A two-helix minibinder against ribosomal protein uS7

The target was uS7, a protein of the small ribosomal subunit, from Candidatus Berkelbacteria. Its site was mostly helical, with hydrophobic and aromatic side chains set among charged ones. The structures and binding effects described here, however plausible, were predictions and not measurements.

Target sequence: MRGRSSFKKPHFTLEPKYQDPMLSKLVNKVMIGGKKETAQTIVYAALEKLAAERKVEVPFLLREIVEKASPILEVRSRRVGGANYQVPMEVRPARKVILVMRWLLAAARAVKGKPMADALYNEMKNILDSTGAVMKKREDLHKMAEANRAFAHFARY

Starting binder, 65 residues: DEEVKEMFKKALKILLKNMRLLEKVPKEKVKKASPEERKKIIKEYRKIKKMMIEAKEALIESIMQ

In silico complex, binder last:
């Protein structure tokens, strides 16, 4: 029923432990040089440690992290009356996942002197505690969106 | 991460464009305004400019990380 690639295009292989699409995307983001098993070890170590501390299942924990870290609004260009305006719009669900994983990995990789599993664990813990580099980037994006909302209202009226 | 930096650089470029546009809006609104309306317009302009400056500083900081 489910099987090998149906279009000769590589199918996104689910990680073996939880068979979870979102977790599989995180593994792929962590992976360097095709070292998939190393990336799995890193991701499992970080998430399973945090999940045990929080007494939740790993797939649910990951979704809590993504939801908490994702921006609500971002600014997009919209054409009105022949002019382009920058207006705040809701971030689409798939883009939320992309942004969070991008920010999470950038923050974890910026940490020096620690194994990647520890850096990833710490940043995810910081997200849940509403602190850290990822939550800072979320806050900065929202500041920009709020300023643009206030400008758009002022310019209209 | 270069992808993250580019995202925030793009957001900064957008904000800087809107800051330039903001400088034009009070002149147009004041021409059409009563003296009381002019006071409100200037006050709102100052509030928005402060918000934009703070957002600019935040975006620059995020790029430097």
């Amino acid at each position: 029923m489910r099987g090998r690639s149906s279009f000769k295009k590589p199918h996104f292989t689910l990680e073996p432990k939880y068979q979870d699409p979102m977790l599989s995307k995180l593994v792929n983001k962590v992976m360097i040089g095709g070292k998939k098993e190393t990336a799995q070890t890193i991701v499992y170590a970080a998430l399973e440690k945090l999940a045990a501390e929080r007494k939740v299942e790993v797939p649910f924990l990951l979704r809590e992290i993504v939801e908490k870290a994702s921006p609500i609004l971002e600014v997009r260009s919209r054409r009105v009356g022949g002019a382009n305006y920058q207006v705040p719009m809701e971030v689409r669900p798939a883009r939320k996942v992309i942004l969070v994983m991008r920010w999470l990995l950038a923050a974890a990789r910026a940490v020096k002197g620690k194994p990647m599993a520890d850096a990833l664990y710490n940043e995810m813990k910081n997200i849940l505690d509403s602190t850290g580099a990822v939550m800072k980037k979320r806050e900065d994006l929202h500041k920009m969106a709020e300023a643009n909302r206030a400008f758009a209202h002022f310019a209209r009226y | 991460d270069e992808e993250v930096k580019e995202m925030f650089k793009k957001a900064l470029k957008i904000l800087l464009k809107n800051m330039r546009l903001l400088e034009k809006v009070p002149k147009e609104k004041v021409k059409k305004a009563s003296p009381e309306e002019r006071k409100k317009i200037i006050k709102e302009y100052r509030k928005i400019k402060k918000m934009m400056i703070e957002a600019k500083e935040a975006l620059i900081e995020s790029i430097m990380q």

The first variant changed methionine 7 to glutamine and lysine 10 to arginine in the binder's first helix. Met7 had rested against target Leu99, Trp103 and Leu141, while Lys10 had no lasting partner. The mutant was predicted to bind far less avidly than the starting design, and no reliable pose emerged. Losing hydrophobic contact may have mattered in this particular setting.

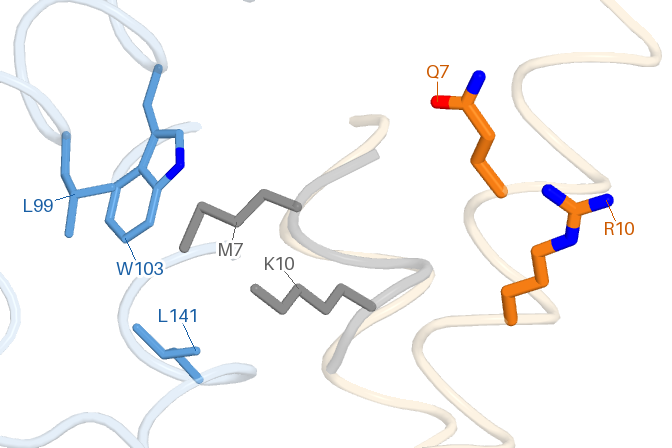
Methionine 7 to glutamine and lysine 10 to arginine near target Leu99, Trp103 and Leu141, with old side chains gray, new ones orange and target residues blue. Each close-up shows one of several predicted models, with close polar atoms joined by dashes; the text follows the consensus of the predictions, so the two can differ.

Leucine 15 to serine came with serine 62 to arginine. Leu15 had touched target Met144, and Ser62, in the second helix, had hydrogen-bonded to target Lys137 and Asp140. When these were introduced, predicted binding declined steeply, leaving the pose uncertain. Serine offered little hydrophobic surface, and arginine may have been repelled by the target's nearby lysines.

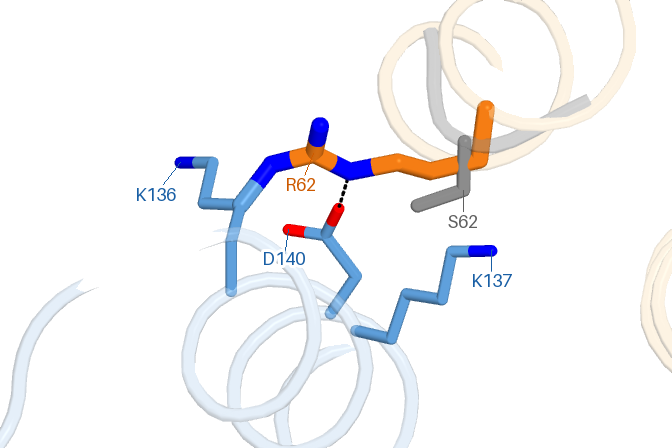
Serine 62 to arginine beside target Lys136, Lys137 and Asp140.

The next variant combined leucine 22 to methionine, leucine 59 to methionine and glutamate 61 to proline. The old residues had met, respectively, the target's Phe151 and Phe154, its Met144, and its Lys136 through a salt bridge. Against the starting design, modelled binding was far weaker. Both methionines kept their predecessors' partners, but Pro61 made no contact and, lacking an amide hydrogen, probably disturbed the helix.

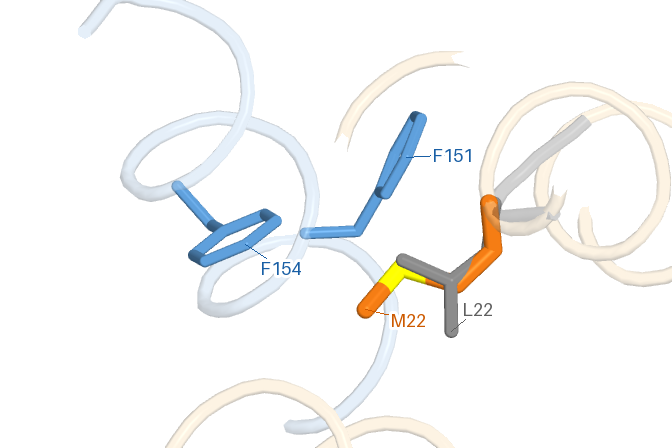
Leucine 22 to methionine beside target Phe151 and Phe154.

Leucine 21 to lysine, alanine 55 to glutamine and glutamate 61 to aspartate followed. Leu21 had touched target Phe151, Ala55 target Lys143 and Met144, and Glu61 target Lys136. This variant was expected to bind worse. In an altered pose, Lys21 and Asp61 were unpartnered, and Gln55 reached target Asn148 and Phe151. Glutamine may have been too large for the alanine's place.

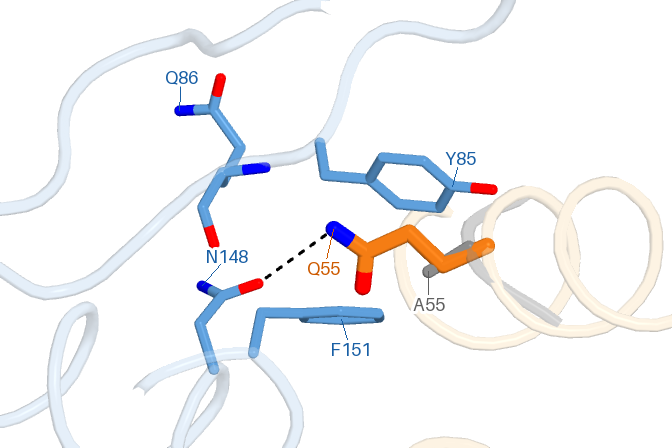
Alanine 55 to glutamine with target Tyr85, Gln86, Asn148 and Phe151.

Isoleucine 14 to valine was tried with leucine 22 to phenylalanine. Ile14 had lain against target Gln86 and Met144, and Leu22 against the two target phenylalanines. Binding dropped, according to the model. Val14 only grazed Gln86. Phe22 kept both aromatic partners, but binder Leu21 lost target Phe151, suggesting that the ring crowded its neighbor.

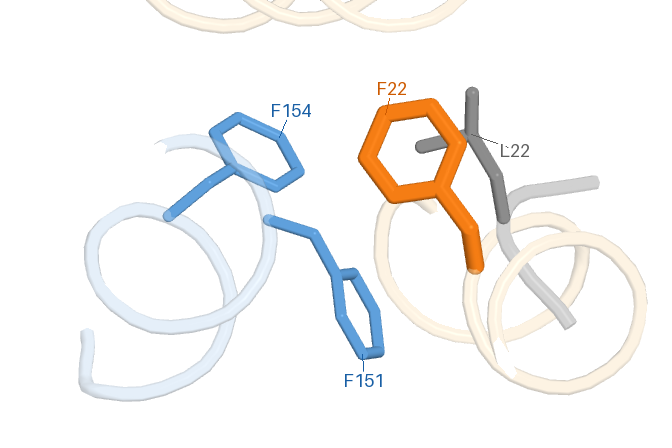
Leucine 22 to phenylalanine beside target Phe151 and Phe154.

Alanine 11 to lysine and asparagine 18 to arginine accompanied leucine 22 to isoleucine. Ala11 had brushed target Met144, Asn18 had hydrogen-bonded to target Asn148, and both Asn18 and Leu22 had touched target Phe151. The mutant was predicted to bind less avidly. The binder shifted, bringing Lys11 to target Asn148, Arg18 to target Ala83, Asn84 and Tyr85, and Ile22 to target Gly81. The long, charged side chains perhaps did not fit the original arrangement.

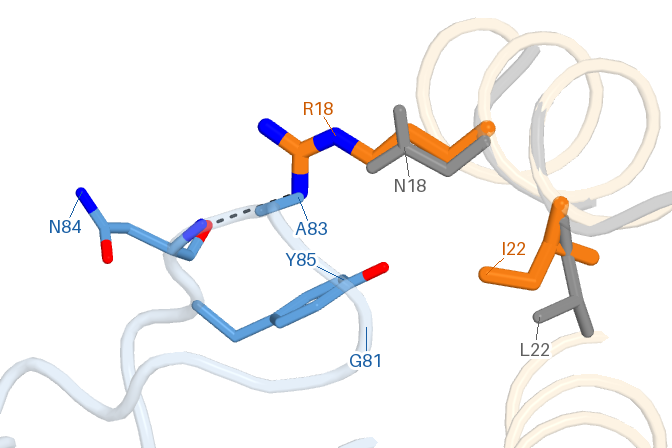
Asparagine 18 to arginine and leucine 22 to isoleucine with target Gly81, Ala83, Asn84 and Tyr85.

Another variant changed valine 4 to isoleucine, lysine 10 to arginine and serine 62 to glutamine. Val4 had touched target Arg102, Trp103 and Lys137, Lys10 had been free, and Ser62 had bonded to target Lys137 and Asp140. With these introduced, predicted binding improved, and this became the best design so far. Ile4 kept the same partners and Arg10 stayed free, while Gln62 both hydrogen-bonded to and lay against Lys137 and Asp140. The larger side chains at 4 and 62 plausibly filled the interface better, though neither was tested alone.

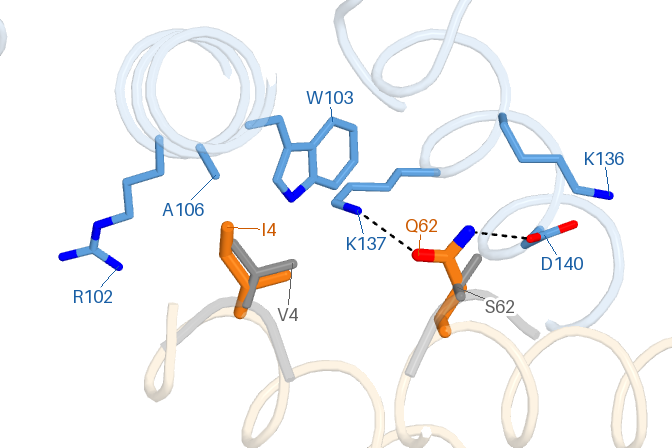
Valine 4 to isoleucine and serine 62 to glutamine near target Arg102, Trp103, Lys137 and Asp140.

On that background came methionine 7 to glutamine and proline 26 to tyrosine. Met7 now touched only target Trp103, and Pro26 had no regular contact. Compared with the best design so far, modelled binding was stronger, and both replacements were carried forward. Gln7 hydrogen-bonded to Trp103, Tyr26 lay against target Phe154, and binder Val25 gained target Phe151, although binder Tyr45 lost Phe154. Gln7 and Arg10 had fared badly together in the first variant, so their effect evidently depended on the surrounding sequence.

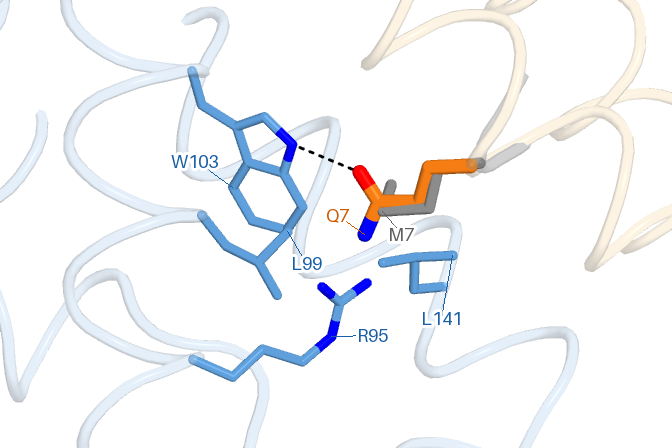
Methionine 7 to glutamine near target Arg95, Leu99, Trp103 and Leu141.

Leucine 15 to glutamine, tyrosine 26 to histidine and isoleucine 48 to leucine were made together. Leu15 had touched target Met144, Tyr26 target Phe154, and Ile48 target Ala150, Phe151 and Phe154. This variant was expected to bind much worse. The pose changed, with Gln15 moving to Phe151, His26 disengaging and Leu48 only skimming Ala150 and Phe154. Hydrophobic packing had probably loosened at several points.

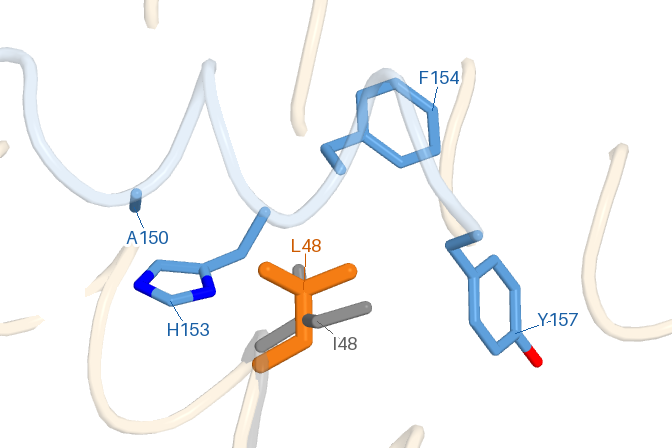
Isoleucine 48 to leucine with target Ala150, His153, Phe154 and Tyr157.

Glutamate 28 to arginine was tried with alanine 58 to glycine. Glu28 had no partner, whereas Ala58 had rested against target Asp140. Binding fell sharply in the model, which found no dependable pose. Glycine removed a contacting methyl group and, being flexible, may have weakened the second helix.

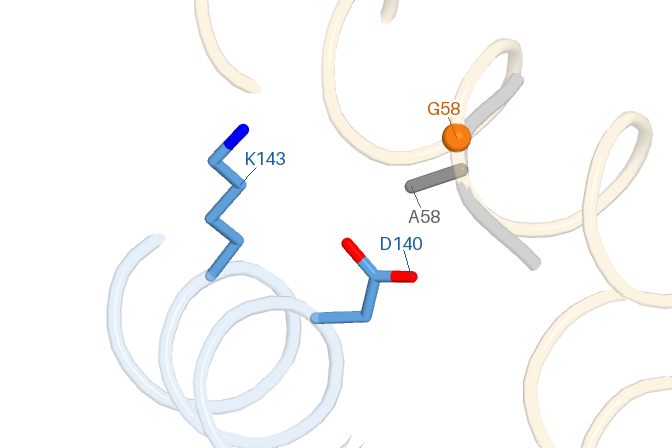
Alanine 58 to glycine beside target Asp140 and Lys143.

Lysine 13 to alanine was paired with isoleucine 14 to valine. Lys13 had been free, and Ile14 had touched target Gln86. The mutant was predicted to bind about as well as the best design so far, which was retained. Ala13 stayed free and Val14 still reached Gln86, so the extra carbon of isoleucine seemed dispensable here.

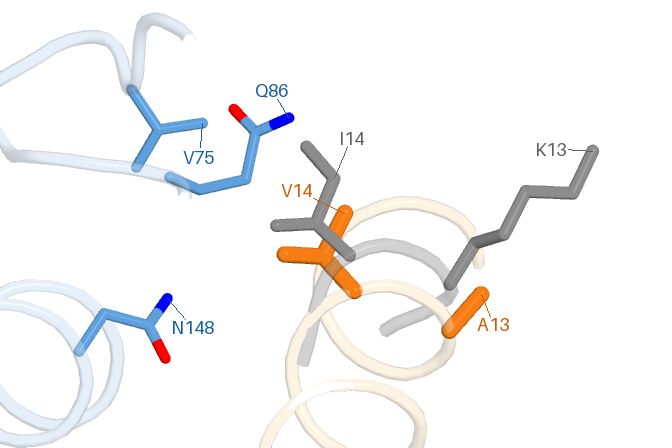
Isoleucine 14 to valine and lysine 13 to alanine near target Val75, Gln86 and Asn148.

Proline 35 to lysine, at an unpartnered position early in the second helix, came with alanine 58 to glycine, opposite target Asp140. When both were introduced, predicted binding declined greatly. Neither new residue held a contact, consistent with a need for the methyl group at 58.

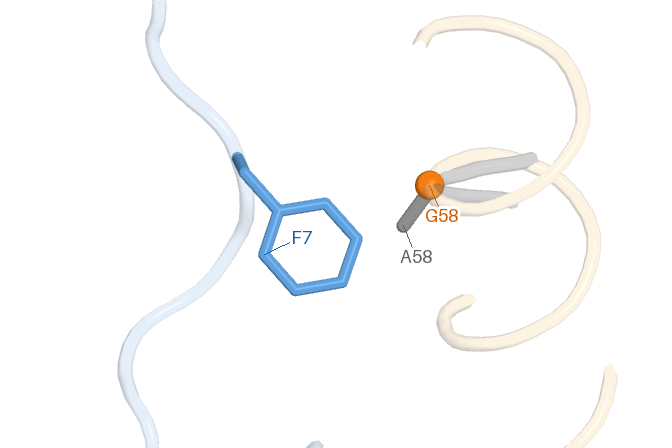
Alanine 58 to glycine, shown with target Phe7.

Serine 34 to glycine, in the connecting loop and without target contact, was also combined with alanine 58 to glycine, facing target Asp140. Relative to the best design so far, computed binding was far weaker, and no pose could be trusted. Both glycines may have added unwanted flexibility.

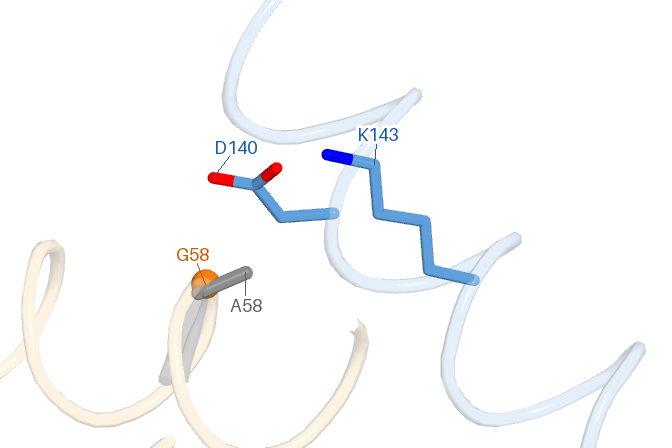
Alanine 58 to glycine near target Asp140 and Lys143.

Lysine 13 to alanine then joined alanine 58 to glycine. Of the old residues, only Ala58 had touched the target, at Asp140. This variant was expected to bind much worse, and its placement was unresolved. Since Ala13 had been tolerated earlier, Gly58 was the likely cause.

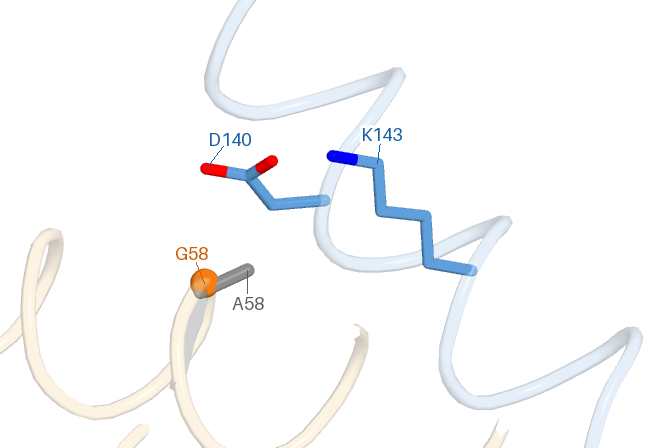
Alanine 58 to glycine opposite target Asp140 and Lys143.

Phenylalanine 8 to alanine, leucine 22 to isoleucine and alanine 55 to methionine were tried next. Phe8 had lain along target Lys137, Leu22 against target Phe151 and Phe154, and Ala55 against target Lys143 and Met144. Binding dropped heavily in the model, with no credible pose. A gap at 8, altered branching at 22 or crowding at 55 could each have contributed.

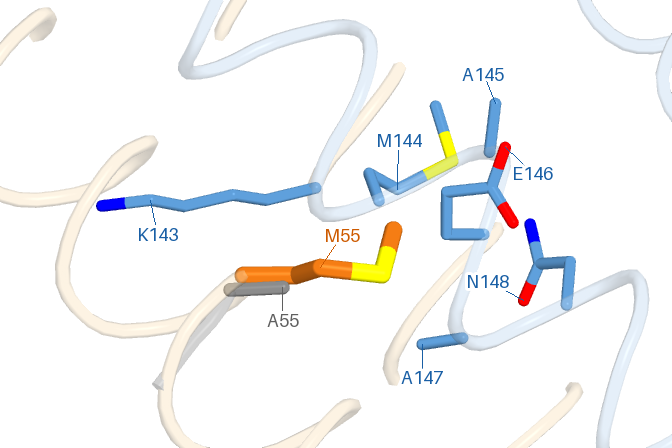
Alanine 55 to methionine beside the target helix from Lys143 to Asn148.

Isoleucine 14 to valine and glutamate 28 to arginine accompanied methionine 52 to phenylalanine. Ile14 had touched target Gln86, Glu28 nothing, and Met52 target Phe151. The mutant was predicted to bind much as the best design so far did, and was not kept. Val14 retained Gln86, Arg28 stayed free, and Phe52 added target Ala147 and Asn148 without evident benefit. The tolerance of Arg28 further implicated Gly58 in their earlier pairing.

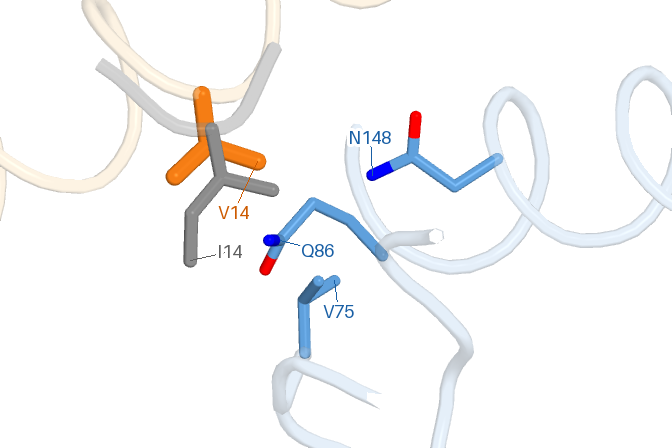
Isoleucine 14 to valine near target Val75, Gln86 and Asn148.

Isoleucine 14 to valine, beside target Gln86, was also paired with isoleucine 42 to threonine, at an unpartnered position in the second helix. With these introduced, predicted binding held steady, and neither was adopted. Val14 kept Gln86, and Thr42 remained off the interface, where its polarity apparently mattered little.

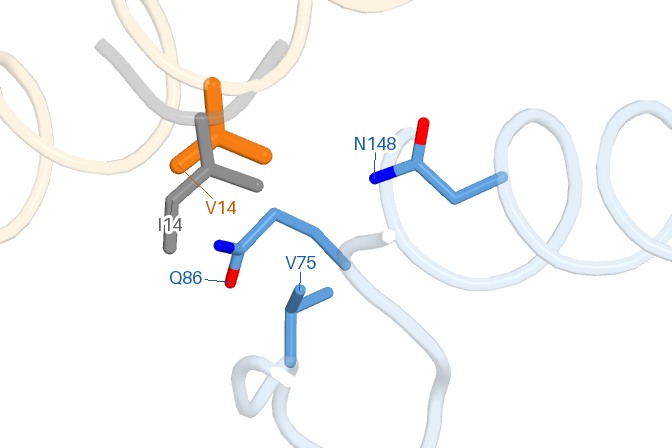
Isoleucine 14 to valine with target Val75, Gln86 and Asn148.

A further variant changed glutamate 3 to glutamine, leucine 15 to isoleucine and leucine 22 to tyrosine. Glu3 had formed a salt bridge with target Arg102, Leu15 had touched target Met144, and Leu22 both target phenylalanines. Against the best design so far, modelled binding was weaker. Ile15 kept Met144, but Gln3 exchanged the salt bridge for a hydrogen bond, and Tyr22 lost Phe154. Either loss could have accounted for the decline.

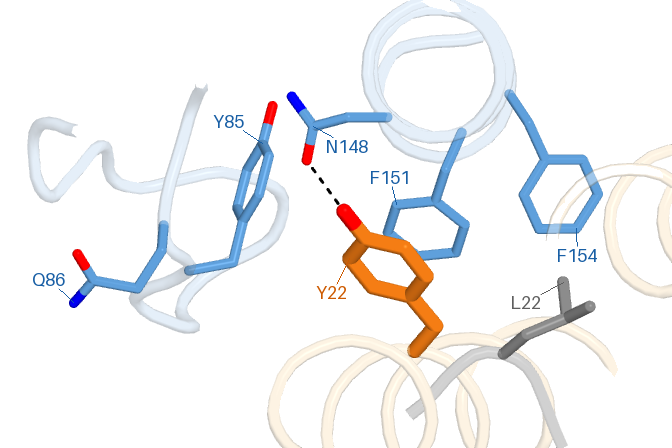
Leucine 22 to tyrosine with target Tyr85, Gln86, Asn148, Phe151 and Phe154.

The best design overall was the eighth variant, carrying Ile4, Gln7, Arg10, Tyr26 and Gln62. It was predicted to bind better than the starting design, and its interface was modelled with confidence.

Final sequence: DEEIKEQFKRALKILLKNMRLLEKVYKEKVKKASPEERKKIIKEYRKIKKMMIEAKEALIEQIMQ

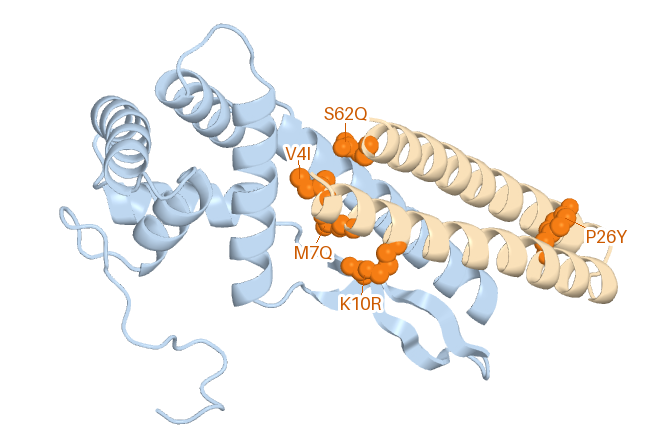
The final complex, with the target pale blue, the binder pale orange and side chains that differ from the start as orange spheres.

The predictions favored a binder that enclosed target Phe151 and Phe154 with hydrophobic side chains, here Leu21, Leu22, Val25, Tyr26, Ile41, Ile48 and Met52, and covered target Met144 with Leu15 and Leu59. Every variant replacing Leu15 or Leu22 fared worse, though always alongside other changes. Near target Arg102 and Trp103, the favored design had an acid at 3, a branched hydrophobe at 4 and a hydrogen-bonding amide at 7. Its Asn18 bonded to target Asn148, and its Gln62 to target Lys137 and Asp140.

Where the second helix lay close to the target, the predictions favored alanine at both 55 and 58. Glycine at 58 was the clearest thing to avoid, while larger residues at 55, proline at 61 and polar residues at 15 appeared only in poorer variants. Binder positions 13, 14, 28, 42 and 52 tolerated the replacements tried in the best design, but offered no predicted gain.